The starting design is a 63-residue minibinder aimed at an HNH endonuclease signature motif containing protein from Sphingobium herbicidovorans.

Target: MPNPLRTLRFQRLPHPAMRQPCIIPINIAPTKQGYVQLKRRDDEGRGKTENLHRIVYRSRKGPIPPGWEVDHICNRRACCNAEHLRCLQRLDHLRVTNRQRNAGRLEEARCYWEAHRHSRHVTGAEMGERFGASQTTGNRWIRIWKAEGCDSL

Starting design: QKEKEDRIIVEFKDDADNSAKAVRTRKDGYTVEINTADGSERFDASFKEALSIFLEFLENLDQ

Structure prediction before any mutation:
């Protein structure tokens, strides 16, 4: 009953900001940070834990240089679509992650609003509650996005 | 192959009869099976190759 790779089932999950859907494992719990990890055995039988997206990147894109990290363009840390992965130098990754943390809420909120606004009325209160902001902030987001038009990229 | 230890490492199935799976069939080898309306394909591969074939299939389904 050792720690071999488990059977992983995947789903394809549309992402409003990406051309291709995310590819998400559905029967393995991610870490608290949202990464999916696999336990593998080395040649000496010892268990090694590795983030799945790094395995995917090496398999689909190539080697990861020392001092570089693999980042999720889609901001879904469990995603295994190689087109949603990029390799960043560690210092650049920290800067991108900090900006993405502050802007990630806003970008996620915009993606949610654009995905649903044609099928139902999405209010500023709903946006604020869902994304951890006030109703006033949610109203401001929607006002700005409407002024930018639905074709803004 | 007598495989209680033939674990499906990865699998996918949708409502349009597309499916893929990779199963460990040997100590160091995997078999990937891909099924679509156009037929079935099977590949013997290492783990990394099997994962790549599987993910490439899922990535390109809408193409």
């Amino acid at each position: 009953m050792p720690n071999p790779l488990r059977t992983l089932r995947f789903q394809r999950l549309p992402h409003p900001a990406m051309r291709q859907p995310c590819i998400i494992p559905i029967n393995i719990a991610p870490t608290k940070q949202g990464y999916v990890q696999l336990k593998r055995r080395d040649d000496e039988g010892r268990g090694k834990t590795e983030n799945l997206h790094r395995i995917v990147y090496r398999s689909r894109k190539g080697p990861i240089p020392p001092g570089w990290e693999v980042d999720h363009i889609c901001n879904r840390r469990a995603c295994c679509n190689a087109e949603h992965l990029r390799c960043l130098q560690r210092l650049d990754h920290l800067r991108v992650t900090n900006r993405q943390r502050n802007a990630g809420r806003l970008e996620e909120a915009r993606c949610y609003w654009e995905a649903h606004r044609h099928s139902r009325h999405v209010t500023g209160a709903e946006m604020g509650e869902r994304f951890g902001a006030s109703q006033t902030t949610g109203n401001r987001w929607i006002r700005i996005w409407k002024a930018e038009g639905c074709d803004s990229l | 192959q007598k495989e209680k230890e033939d674990r499906i490492i990865v699998e996918f199935k949708d409502d349009a009869d597309n499916s893929a799976k990779a199963v460990r069939t040997r100590k160091d080898g995997y078999t990937v099976e891909i099924n679509t309306a156009d037929g079935s394909e099977r590949f013997d591969a290492s783990f990394k190759e099997a994962l790549s074939i599987f993910l490439e299939f899922l990535e390109n389904l809408d193409q």

The binder's first strand pairs with the target's backbone at L8 and F10. Its helix lies against target F10, I23, V56 and R60, and its tail meets target R12. Nothing here has been made or assayed: all structures and outcomes are computed. Each round mutates the parent, the best binder so far.

What happens with E56D, which shortens a binder helix residue resting against target R60?

Result: The variant ranks lower, and no reliable pose emerges. Aspartate keeps the charge, so the extra reach of glutamate may be what suits R60.

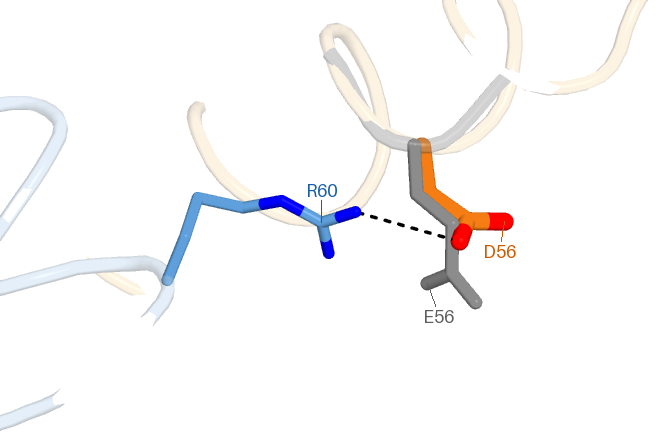
E56D beside target R60, with the old side chain gray, the new one orange and target residues blue. The close-ups each come from a single predicted structure, whose polar contacts are dashed; only those that persist from model to model count as bonds in the text.

How does K4Y fare, replacing a loop lysine that has no lasting contact with the target?

Result: Predicted binding is greatly improved, and this becomes the parent. Y4 lies against target K39, R41 and G47. Binder K2 and E3 also engage, the latter hydrogen bonding to the backbone of target K39. An aromatic ring probably suits these long, basic side chains better than another positive charge.

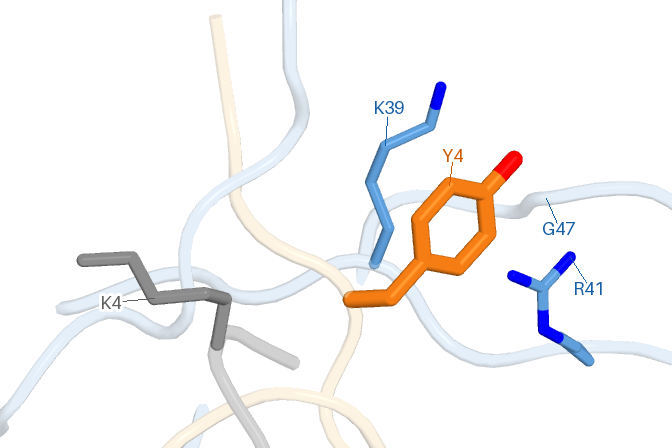
K4Y near target K39, R41 and G47, with the old binder overlaid on the new pose.

What do I9A and S52A do together? Binder I9 touches target L5 and T7 and pairs with the backbone of R6 and L8, while the helix's S52 grazes target S59 and R60.

Result: Predicted binding is essentially unchanged, so the parent stays. A9 gives up target L5 but keeps the strand pairing, which seems to matter more than bulk here. A52 contacts target S59 and R60, and binder E11 loses its salt bridge to target R9.

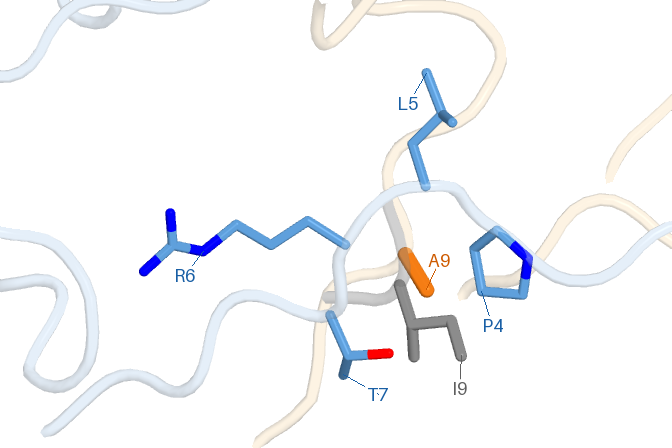
I9A beside target L5, R6 and T7.

What about E11D with L61R? Binder E11 pairs with the target strand, touches T7 and forms a salt bridge with R9, and the tail's L61 leans on target R12.

Result: This pair is far inferior by the score, with no dependable pose. Aspartate tends to disfavor strands, and arginine at 61 could repel target R12. Either might be responsible.

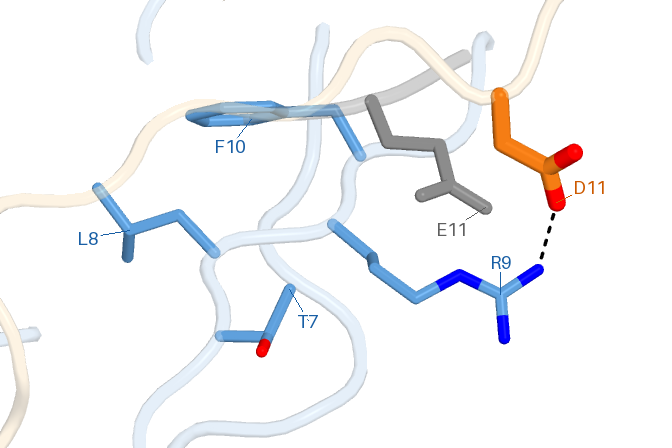
E11D facing target T7, L8, R9 and F10.

The next round combines R7N, I8L, I9A and K48M. What follows, given that binder R7 touches target L5, I8 touches target L38, I9 pairs with the target strand, and K48 skims target R58 and S59?

Result: The combination ranks higher and all four mutations carry forward. N7 hydrogen bonds to the backbone of target N3, binder L8 adds contacts with target R6 and L8, and A9 preserves the pairing. M48 settles against target I55, R58 and S59, though binder K2 and E3 disengage. Shedding positive charge near an arginine-rich surface plausibly helps, but no mutation can be credited alone.

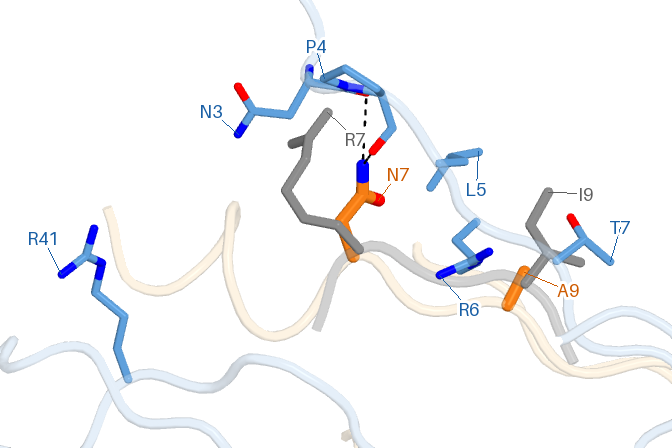
I9A and R7N along target N3, L5, R6 and T7.

What comes of E3N, L8S, M48Y and L51H? Binder E3 now has no steady partner, and its L8 meets target R6, L8 and L38. In the helix, M48 covers target I55, R58 and S59, and L51 touches S59.

Result: Predicted binding is sharply reduced, and the pose becomes uncertain. Two leucines turn polar and a flexible methionine becomes a bulky ring, so disrupted nonpolar packing is a reasonable suspect.

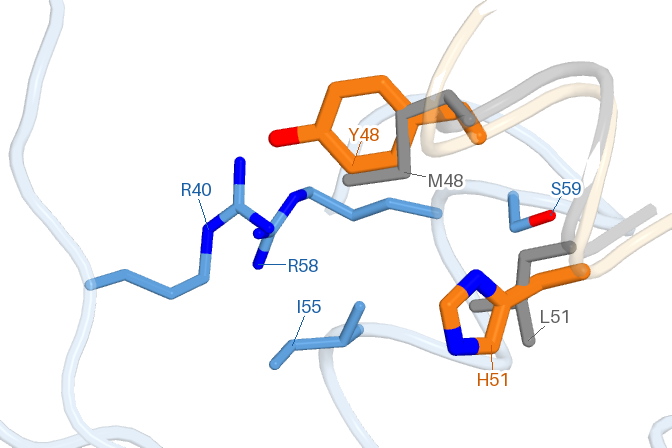
M48Y and L51H near target I55, R58 and S59, overlaid on the earlier pose.

How do L55R, E56T, L61V and Q63G perform? Binder L55 sits on target V56 and R60, E56 on R60, and L61 on R12, while the terminal Q63 is free.

Result: The set ranks much lower, without a trustworthy pose. Arginine at 55 would bring charge to a partly nonpolar patch beside target R60. Threonine also shortens position 56, as aspartate did, though the effects cannot be separated.

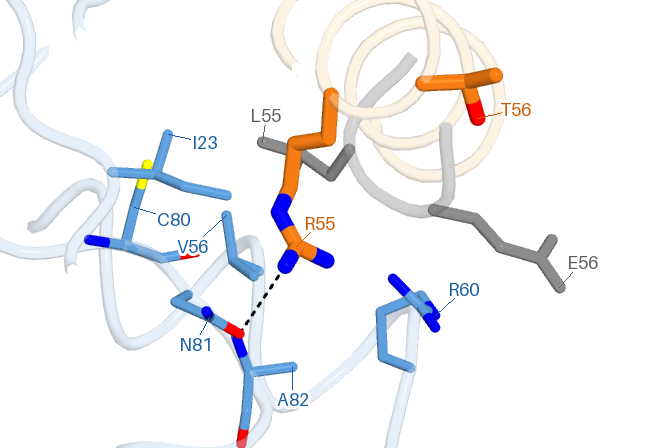
L55R and E56T near target I23, V56 and R60.

What if N7M is paired with L58R? Binder N7 contacts target N3 and L5, and the helix's L58 touches target I23 and hydrogen bonds through its backbone to R12.

Result: By the score the variant is far inferior, and its placement is unresolved. Methionine cannot make asparagine's side-chain hydrogen bond, and arginine would probably be unwelcome between the target's nonpolar I23 and positive R12.

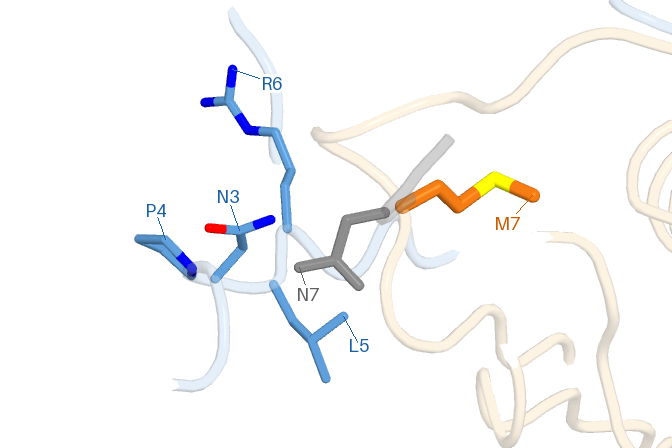
N7M near target N3 and L5, overlaid on the earlier pose.

What is the effect of F12V and F47Y? The binder strand's F12 lies on target R12, and the helix's F47 on target I55.

Result: Predicted binding is heavily reduced, with no convincing pose. Valine removes a flat face for the arginine to rest on, and tyrosine adds a hydroxyl near a nonpolar contact. Both could contribute.

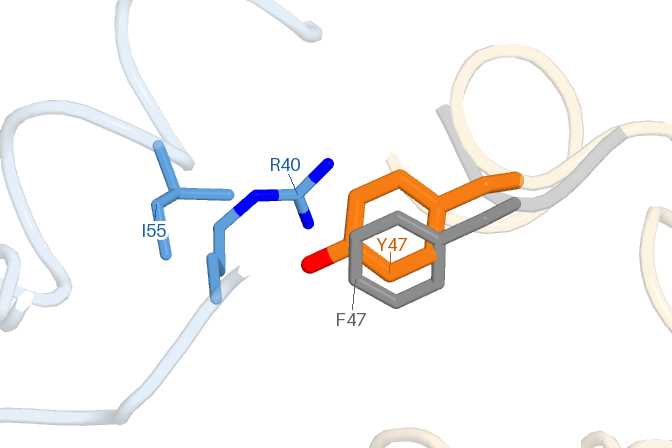
F47Y near target R40 and I55, overlaid on the earlier pose.

How does F47Y do alongside E5K? Binder F47 touches target I55, while the loop's E5 rests on target R40 and R41, with a salt bridge to the latter.

Result: The pair ranks lower. K5 only brushes target R41 and D42, Y47 only brushes R40 and I55, and binder M48 loses I55. Charge repulsion and looser helix packing are both possible causes.

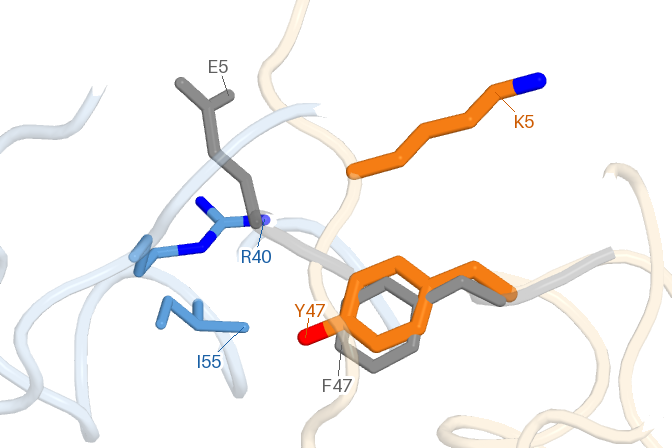
E5K and F47Y near target R40 and I55, with the old binder overlaid on the new pose.

What about E5Y with S52A? Binder E5 contacts target R40 and R41, and S52 now hydrogen bonds to target S59 and R60.

Result: The ranking is about level, and the parent is kept. Y5 lies on target K39, R40 and I55 and hydrogen bonds to E50. These gains may offset the lost salt bridge, the lost bond from position 52 to target R60, and binder F47's departure from target I55.

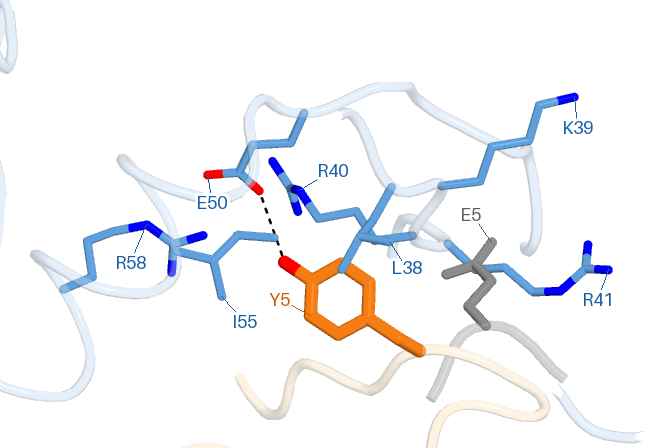
E5Y among target K39, R40, E50 and I55.

And what if E5Y, again replacing the partner of target R41, accompanies L55F, where the binder's leucine touches target V56 and R60?

Result: This variant is superior by the score and becomes the parent. F55 keeps both contacts and extends to target F10, I23 and C80, while Y5 hardly reaches target R40. Binder M48 loses target I55. Fuller filling of a nonpolar pocket by F55 is the likeliest explanation, although L55F is never tried alone.

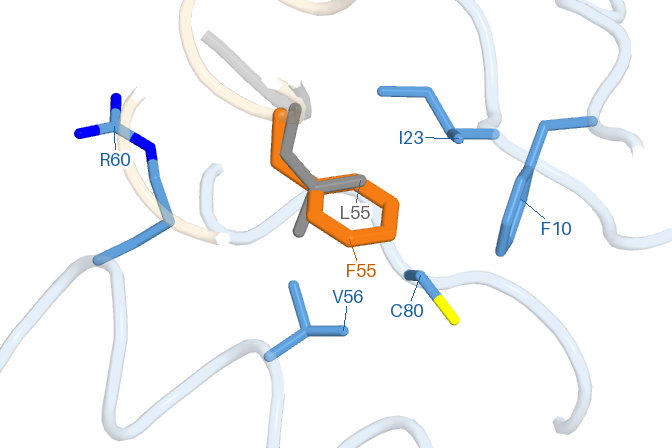
L55F among target F10, I23, V56, R60 and C80.

Where do N7Q, E11W, F55W and D62Y lead? Binder N7 touches target L5, E11 lies along the target strand, F55 occupies the pocket by target F10 and I23, and D62 forms a salt bridge with target R12.

Result: They rank far lower, and no firm pose is found. Tryptophan may overfill the pocket, and tyrosine cannot maintain the salt bridge, but with four enlargements at once the cause stays open.

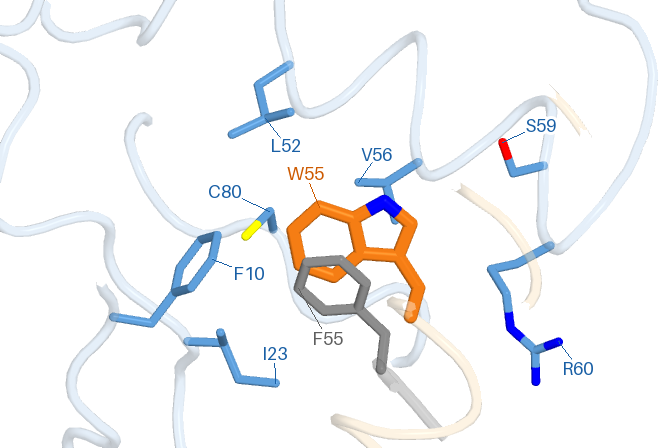
F55W near target F10, I23, V56 and C80.

What happens with Y4F, A9R, L51I and L58F? Binder Y4 now rests on target R40, A9 pairs with the target strand, L51 grazes target I55 and S59, and L58 meets target R12 and I23.

Result: Predicted binding is strongly reduced. F4 only skims target R6 and K39, yet the other three gain packing: binder R9 on target L5, I51 on V56 and S59, and F58 on F10 and R12. Meanwhile binder F12 loses target R12, and F55 and E59 stop packing against target R60. Those losses or the added positive charge may matter, but the contacts do not fully explain so large a drop.

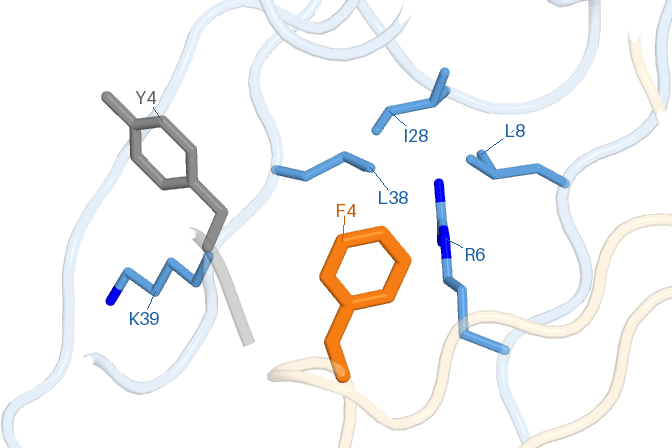
Y4F near target R6 and K39, with the old binder overlaid on the new pose.

How do E11F and S52G compare with the parent? Binder E11 touches target T7 and R9 while pairing with L8 and F10, and S52 hydrogen bonds to the backbone of target S59.

Result: Predicted binding is about the same, and neither is adopted. F11 retains the pairing and the contact with target T7, while G52 makes only glancing contact. Backbone bonds appear more important than charge at position 11.

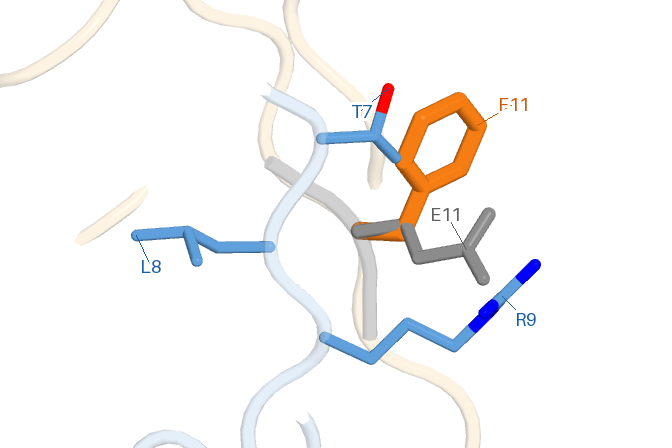
E11F beside target T7, L8 and R9.

What do K2P and F12Y bring? The binder loop's K2 brushes target R40, D42 and D43, and F12 lies against target R12.

Result: The variant ranks alongside the parent, which stays. P2 makes no lasting contact, and Y12 still meets target R12, suggesting that either ring serves.

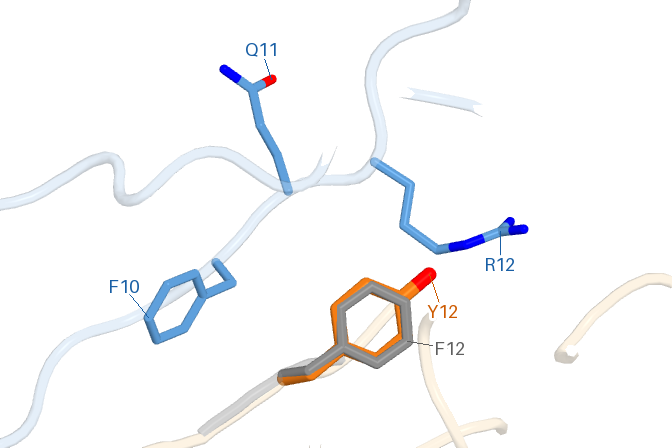
F12Y beside target F10, Q11 and R12.

What does D6E do, lengthening a binder loop residue with no steady target partner?

Result: Predicted binding is effectively unchanged, and the mutation is not kept. E6 forms a salt bridge with target R41, and binder Y5 touches target K39. An exposed ion pair may add little because water competes for both charges.

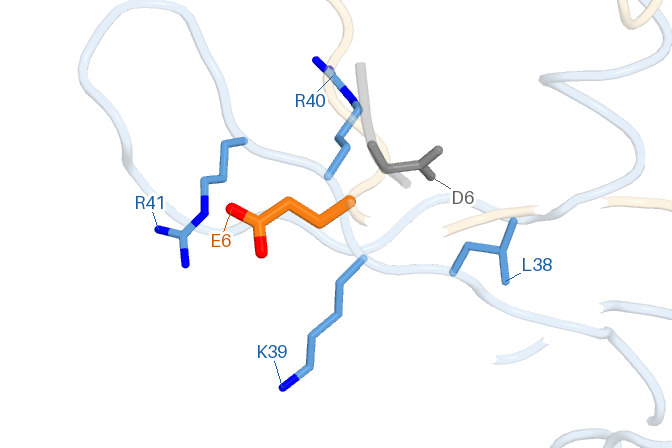
D6E near target K39, R40 and R41.

The best design is the one from the E5Y and L55F round, which also carries K4Y, R7N, I8L, I9A and K48M. It ranks far above the start, and its interface is predicted with confidence.

Final design: QKEYYDNLAVEFKDDADNSAKAVRTRKDGYTVEINTADGSERFDASFMEALSIFFEFLENLDQ

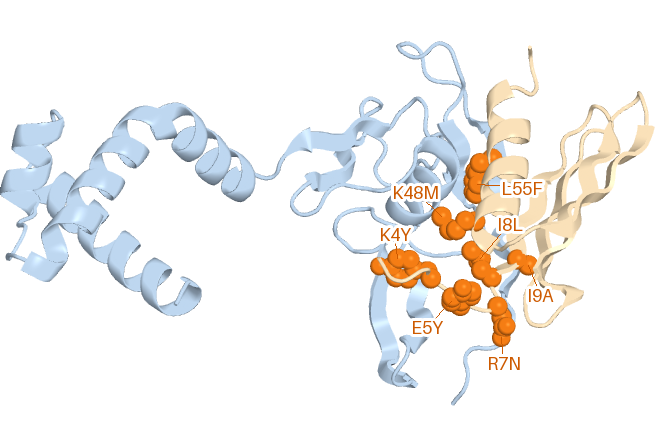
The final complex, with the target pale blue, the binder pale orange and side chains that differ from the start as orange spheres.

For this target, the predictions favor a binder strand whose positions 9 and 11 pair with the backbone of target R6, L8 and F10, with some freedom in their side chains. They favor tyrosine at binder position 4 near target K39 to R41, the clearest single gain, and an aromatic ring at 12 against target R12. In the helix, they favor phenylalanine at 55 in the pocket of target F10, I23, V56 and C80, and glutamate at 56 beside target R60. Nonpolar residues at binder 8, 47, 48 and 58 complete the packing, and acids at 59 and 62 meet target R60 and R12.

The predictions argue against shortening binder E56. Since the other warnings come from combined mutations, they are less certain: avoid new positive charges facing this arginine-rich surface, polar replacements for packing leucines, and tyrosine at 47 or tryptophan at 55.